# Design review: a minibinder for the UPF0311 protein BDK89_2676

The starting design was a 63-residue minibinder that laid two helices and a C-terminal tail against its target, the UPF0311 protein BDK89_2676 from Actinomycetota. Every structure and binding outcome here was computed, and none was measured.

Target sequence: MELRHLMTIRIAVNPVESFGRFPFGERRLITFDEGTFEGADLRGTLLPGGVDWQLVAPDGTLEIRAHYALRTDRGESIEVVSEGVRAAPPEVLARLAAGEQVDPDEYYFRTHIRLSTDSERLDRLNRVLGVARGERAPGGVAIHVHEVL

Starting binder: NTMSPSNREDFEFFIERAIRLIRKIASGDGDATDVRQLGKALYQIRALLKAYAAGDNRSVFQI

A model of the two together, with the target as the first chain:
Amino acid sequence: MELRHLMTIRIAVNPVESFGRFPFGERRLITFDEGTFEGADLRGTLLPGGVDWQLVAPDGTLEIRAHYALRTDRGESIEVVSEGVRAAPPEVLARLAAGEQVDPDEYYFRTHIRLSTDSERLDRLNRVLGVARGERAPGGVAIHVHEVL
Amino acid sequence: NTMSPSNREDFEFFIERAIRLIRKIASGDGDATDVRQLGKALYQIRALLKAYAAGDNRSVFQI
């Protein structure tokens, strides 16, 4: 199974909002209203109103459930649904929380992505599965999206 | 007080963004989107300043 880079999305995030402990972990929400994306055939900005409904499992594993929109420089709209996990050994998670610099290879940050658009030019994206590697970046997160060929 | 490496990196990121937007708006080249984005950057900077003032070195922006 082959992967091809589709785009890198850079998201500036707002401070995390904790909703307390639910039966299966801590529920938290990260919102974001600004970002950029760039790839071979795609470039533009995020639309406001993006969300990531996260669940922090008892072992510190983060379940990611994000939903947001992109606007290309041509004015095309793309809906993004992203789900996955961020997992690492407890000591690595503690370093992240303490604000230490952590090499992205020390944690597992992976999502699967579905894209939807009414653009004729980008219509193919409605029928692909994306996978992504995420990493901490200044002001938020970078998401390196690859299309599964 | 000091900032953790992550909070300092984020602080510098949002400060640079805010400065760019302020200059654009002050020179008369800004639009309504720029003003809204400046407001967001200032909100993010304020969150980092609150943590700094409280001596809280934990990452403000978690992923």

The first helix ran past the target's Gly99, Arg136, Pro138 and Gly139. The second faced the target's Val13–Pro15 loop, Asp33 and Glu34. The tail reached the same loop and ended with binder Ile63 against target Phe109, Arg136 and Val141. A script chose the mutations, applying each set to the running best.

## 1. Position 9

The first design put proline in place of Glu9, a first-helix residue that formed a salt bridge with target Arg136 and lay against Pro138. This was predicted to impair binding severely, and no reliable pose emerged. Proline removes both the charge and a backbone hydrogen-bond donor, so it may also have disturbed the helix.

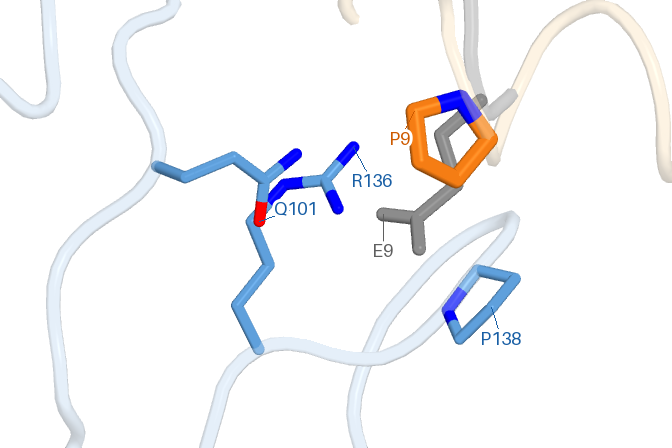
Proline (orange) in place of Glu9 (gray), overlaid on the earlier pose, with target Gln101, Arg136 and Pro138 in blue. Here and below, any dashes link polar atoms that lie close in one sampled model; the text counts only contacts that most of the models share.

## 2. Position 40

Asparagine went in place of Lys40, which had paired with target Asp33 from the second helix. Binding was predicted to improve, making this the running best. Asn40 touched and hydrogen-bonded to target Glu34 instead. A short, neutral amide may have fitted this acidic patch better than a long lysine.

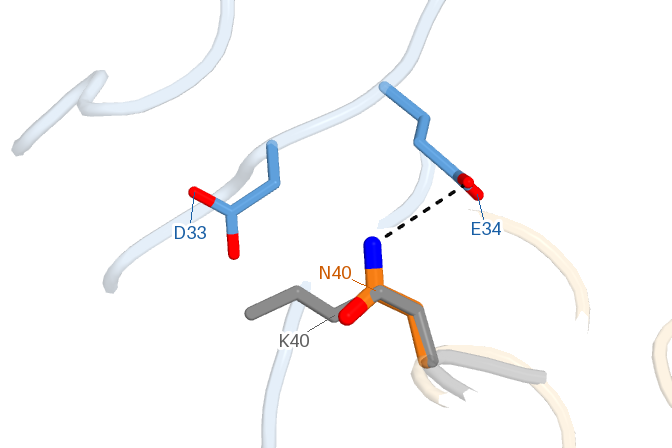
Asparagine in place of Lys40, beside target Asp33 and Glu34.

## 3. Positions 14, 17 and 47

This design had methionine in place of Phe14, glutamine in place of Arg17 and isoleucine in place of Ala47. Phe14 had rested on target Ala12 and Gly139, Arg17 had paired with Glu34, and Ala47 had grazed Pro15. Together they were predicted to impair binding greatly, leaving the pose uncertain. Losing an aromatic ring and a salt bridge could explain this, but no single mutation could be blamed.

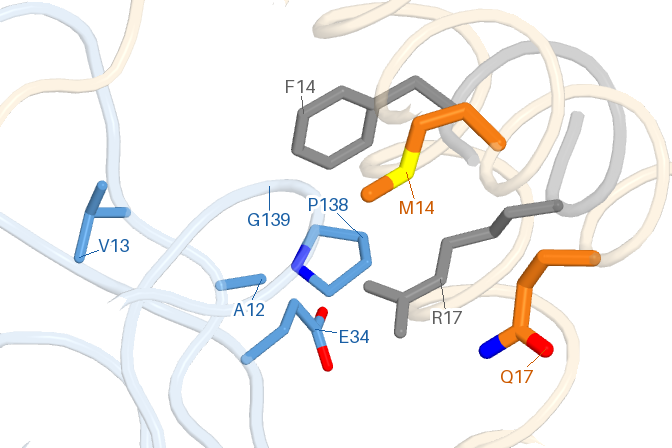
Methionine in place of Phe14 and glutamine in place of Arg17, near target Ala12, Glu34 and Gly139.

## 4. Positions 9, 17 and 47

Arginine in place of Glu9 came with leucine in place of both Arg17 and Ala47. The old residues had, respectively, paired with target Arg136, paired with Glu34 and brushed Pro15. The set was predicted to impair binding sharply, with no dependable pose. Two charge pairs were removed, and the new arginine may have repelled target Arg136.

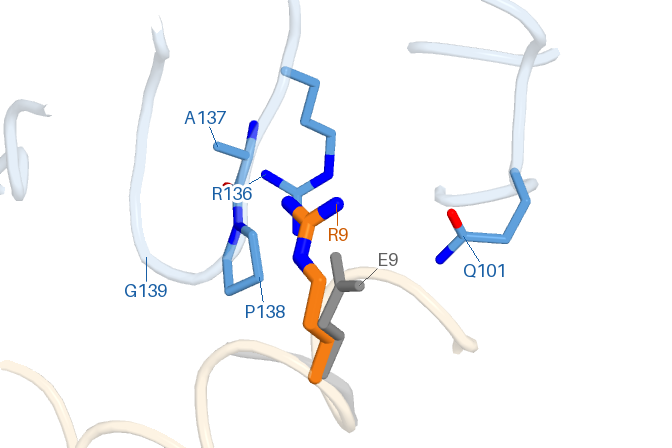
Arginine in place of Glu9, overlaid on the earlier pose near target Arg136 and Pro138.

## 5. Position 58

Serine was tried in place of Arg58, a tail residue in marginal contact with target Ala97 and Ala98. Predicted binding was essentially unchanged, and the running best stood. Ser58 was equally peripheral. Binder Asn40 lost its contacts with target Glu34 without evident cost, so that hydrogen bond may not fully explain design 2.

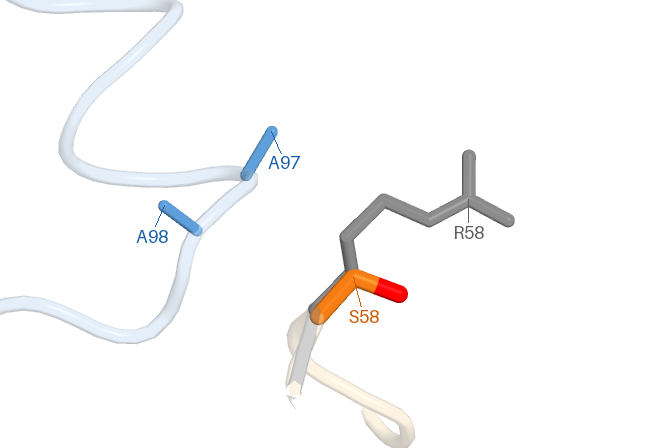
Serine in place of Arg58, beside target Ala97 and Ala98.

## 6. Positions 6, 37 and 59

Here phenylalanine stood in place of Ser6, tyrosine in place of Gln37 and aspartate in place of Ser59. Ser6 had hydrogen-bonded to target Gly99 and Arg136, Gln37 had touched Glu34, and Ser59 had bonded to the backbone of Leu96, Ala97 and Gly99. The combination was predicted to impair binding heavily and gave no trustworthy pose. A ring at the closely fitted position 6 was a plausible cause, though never tested alone.

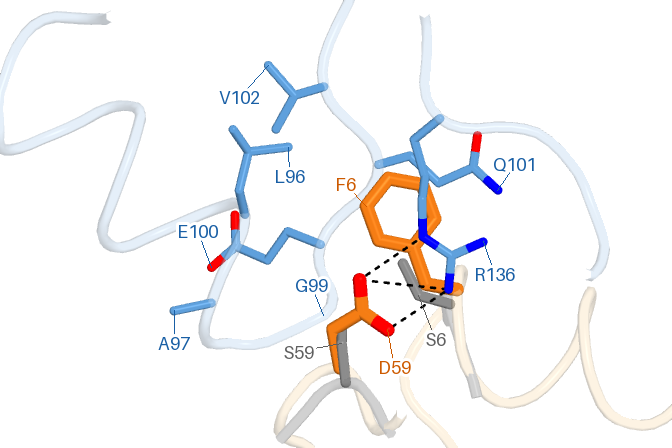
Phenylalanine in place of Ser6 and aspartate in place of Ser59, near target Ala97, Gly99 and Arg136.

## 7. Position 13

Tyrosine went in place of Phe13, whose ring lay on target Pro138 and Gly139. The mutation was predicted to impair binding. Tyr13 kept both contacts, and binder Arg36 gained one with target Pro48, so the contacts did not explain the decline. The added hydroxyl may have been poorly accommodated.

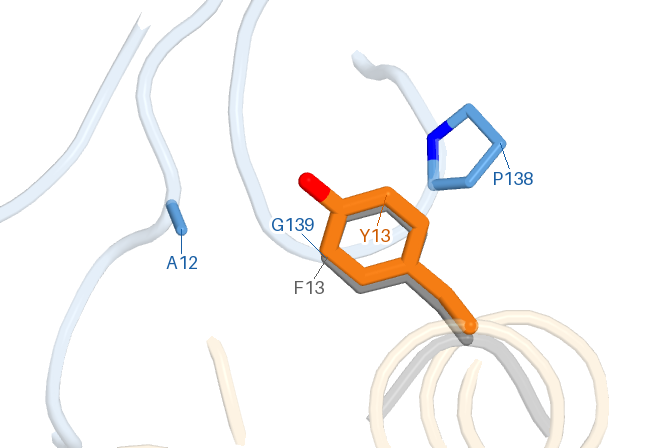
Tyrosine in place of Phe13, by target Ala12, Pro138 and Gly139.

## 8. Position 9

This design carried tyrosine in place of Glu9, the partner of target Arg136 and neighbor of Pro138. It was predicted to impair binding severely, and its placement was unresolved. Tyrosine suits a helix far better than proline does, so the missing carboxylate was a likely common cause at this position.

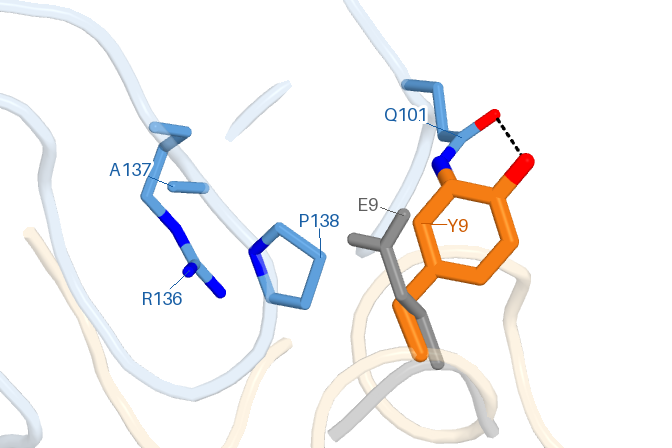
Tyrosine in place of Glu9, near target Gln101, Arg136 and Pro138.

## 9. Position 44

Alanine was put in place of Gln44, which hydrogen-bonded from the second helix to target Asn14 and the backbone of Val13. The change was predicted to impair binding. Ala44 made no lasting contact, and binder Asp10, Phe14 and Asn40 lost some packing, although Phe13 gained some. A methyl group was presumably too short to reach the loop and could not hydrogen-bond to it.

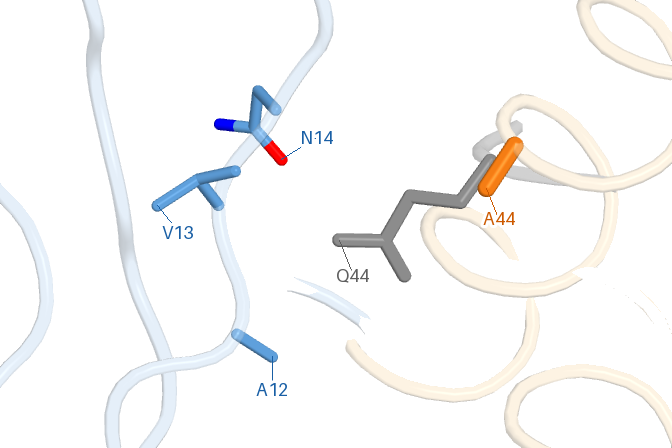
Alanine in place of Gln44, opposite target Val13 and Asn14.

## 10. Position 44

Next came lysine in place of Gln44, the residue bonded to target Val13 and Asn14. It was predicted to improve binding and became the running best, retaining Asn40. Lys44 kept both hydrogen bonds and also lay against target Asn14, which binder Tyr43 no longer touched. A long side chain ending in a hydrogen-bond donor appeared to suit this loop.

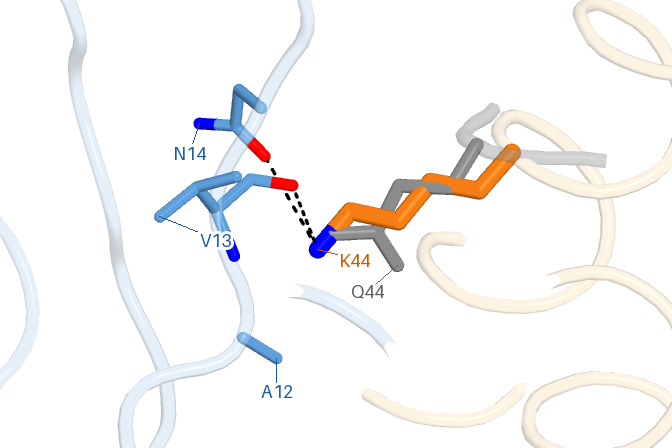
Lysine in place of Gln44, opposite target Val13 and Asn14.

## 11. Position 10

Glutamate went in place of Asp10, which paired with target Arg136 and hydrogen-bonded to the backbone of Gly139. This was predicted to impair binding greatly, with no credible pose. Since the charge was preserved, the extra methylene probably pushed the carboxylate out of position for its two partners.

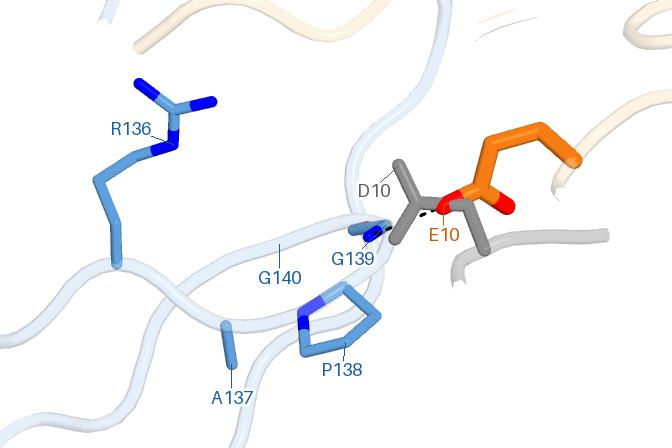
Glutamate in place of Asp10, near target Arg136 and Gly139.

## 12. Positions 5, 6 and 47

The mutations were histidine in place of Pro5, threonine in place of Ser6 and valine in place of Ala47. Pro5 had touched target Gln101, Ser6 had bonded to Gly99 and Arg136, and Ala47 had no consistent contact. The trio was predicted to improve binding, and all three entered the running best.

His5 made a backbone hydrogen bond to target Gly99 and touched Glu100 and Gln101. Thr6 kept the backbone bonds, gave up the side-chain bond to Gly99 and added packing against Arg136, while Val47 grazed Pro15. Closer packing may have helped, but the contributions were not separated here.

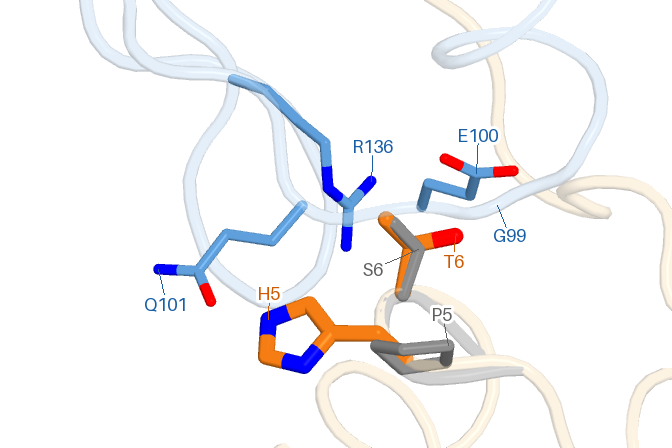
Threonine in place of Ser6 and histidine in place of Pro5, by target Gly99, Glu100, Gln101 and Arg136.

## 13. Positions 41, 59 and 63

This design combined lysine in place of Ala41, aspartate in place of Ser59 and valine in place of Ile63. Ala41 had no regular partner, Ser59 had bonded to target Ala97, and Ile63 had touched Phe109, Arg136 and Val141, its backbone bonding to Arg28 and Arg86. Predicted binding stayed about level, and the mutations were not kept.

Lys41 paired with target Glu34. Asp59 retained its backbone bond and paired with target Arg136, as binder Glu9 lost that salt bridge. Val63 left target Phe109 and Arg28 but reached Val13 and Gly140. Gains and losses may have cancelled, with one acid standing in for another.

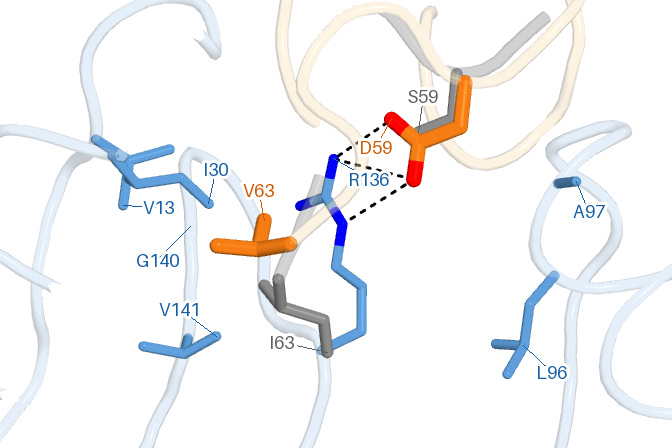
Valine in place of Ile63 and aspartate in place of Ser59, near target Val13, Ala97, Arg136 and Val141.

## 14. Positions 5, 40 and 44

Proline in place of His5 accompanied lysine in place of Asn40 and alanine in place of Lys44. The outgoing residues had contacted target Gly99–Gln101, Glu34, and Val13 and Asn14, respectively. This set was predicted to impair binding by a wide margin. Pro5 made only faint contact, Lys40 returned to target Asp33, and Ala44 lost hold of the loop. The decline was consistent with designs 2 and 9, which had disfavored Lys40 and Ala44 individually.

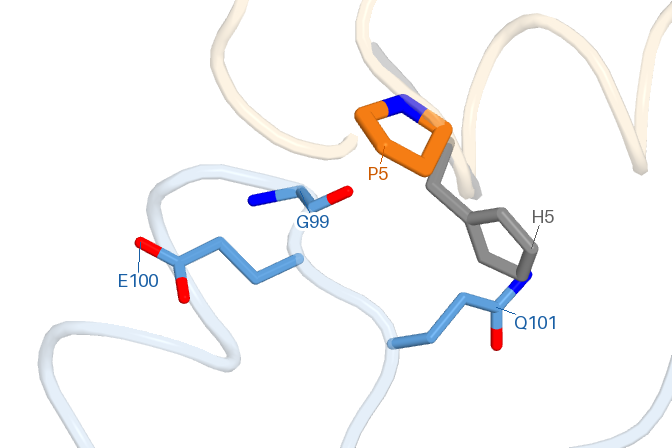
Proline in place of His5, beside target Gly99, Glu100 and Gln101.

## 15. Position 37

Alanine was tried in place of Gln37, which leaned on target Glu34. It made little difference to predicted binding and was not adopted. Ala37 scarcely reached the glutamate, suggesting that this contact had contributed little.

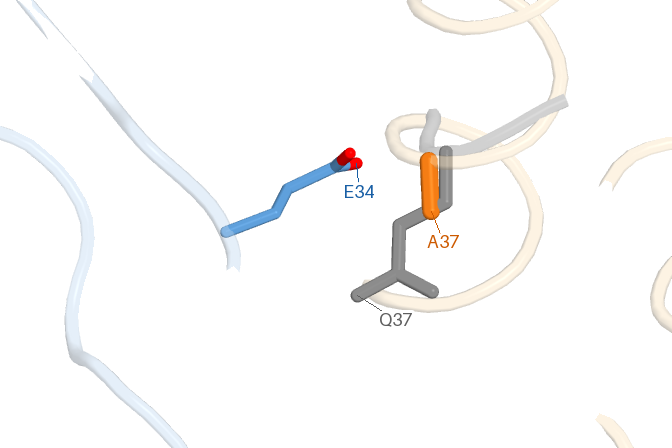
Alanine in place of Gln37, beside target Glu34.

## 16. Position 59

Tyrosine went in place of Ser59, whose backbone hydrogen-bonded to that of target Ala97. The mutation was predicted to impair binding. The bond disappeared, Tyr59 only skimmed target Ala97 and Arg136, and binder Ile63 stopped packing against Arg136. The ring probably displaced the tail, whereas the smaller aspartate had preserved the bond.

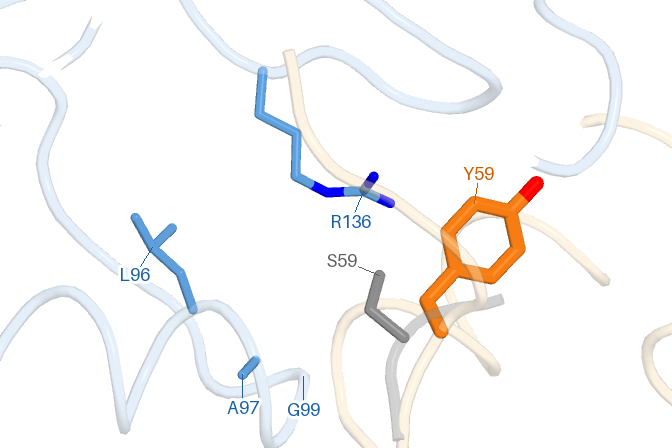
Tyrosine in place of Ser59, near target Ala97 and Arg136.

## 17. Position 61

This design had arginine in place of Phe61, the tail residue covering target Val13, Asn14 and Pro15. It was predicted to impair binding drastically, and no convincing pose remained. A flexible, charged side chain was probably a poor substitute for a flat, hydrophobic ring.

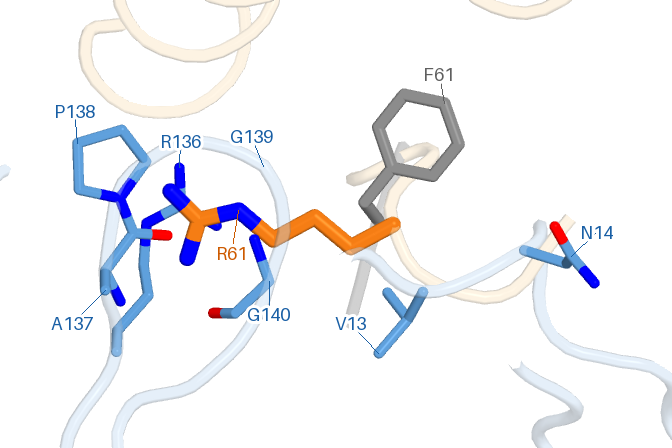
Arginine in place of Phe61, overlaid on the earlier pose near target Val13 and Asn14.

## 18. Position 5

Proline was tested alone in place of His5, which bonded to target Gly99 and touched Glu100 and Gln101. Predicted binding hardly moved, so the running best stayed. Pro5 made little contact, but binder Thr6 and Glu9 gained contacts with target Gln101, perhaps compensating. The gain in design 12 therefore more likely came from Thr6, Val47 or both.

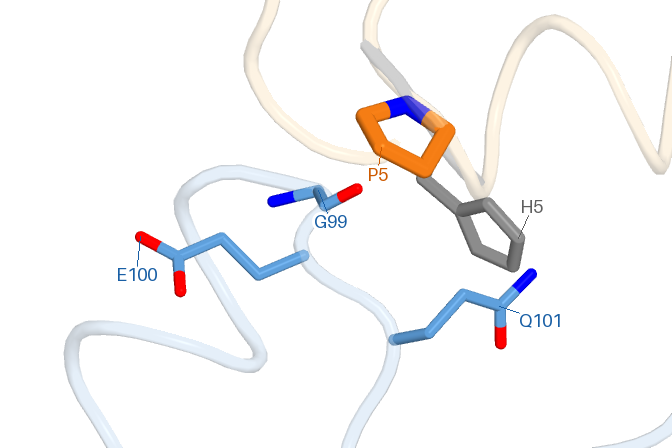
Proline in place of His5, with target Gly99, Glu100 and Gln101.

## The best design and what the predictions favor

Design 12 was the best overall, carrying His5, Thr6, Asn40, Lys44 and Val47. It was predicted to bind far better than the start, with a confidently modelled interface.

Final binder: NTMSHTNREDFEFFIERAIRLIRKIASGDGDATDVRQLGNALYKIRVLLKAYAAGDNRSVFQI

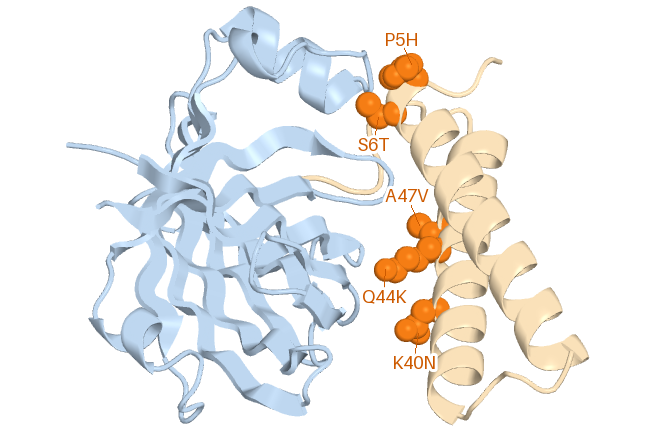
The final complex, with the target pale blue, the binder pale orange and the mutated side chains as orange spheres.

The predictions favored acids facing target Arg136: glutamate at binder position 9 and specifically aspartate at 10. They favored phenylalanine at 13, over target Pro138 and Gly139, and at 61, over the Val13–Pro15 loop. Position 44 did best with a long donor, lysine, reaching that loop, and position 40 with asparagine near target Glu34. Small residues suited binder positions 6 and 59, which made backbone hydrogen bonds to target Gly99 and Ala97.

Binder Phe14 and Arg17 seemed worth keeping, although they were only changed in combinations. Positions 5, 37 and 58 tolerated the single mutations tried. The predictions argued against removing the acid at 9, lengthening it at 10, adding a hydroxyl at 13, shortening 44, or putting a large ring at 59 or arginine at 61.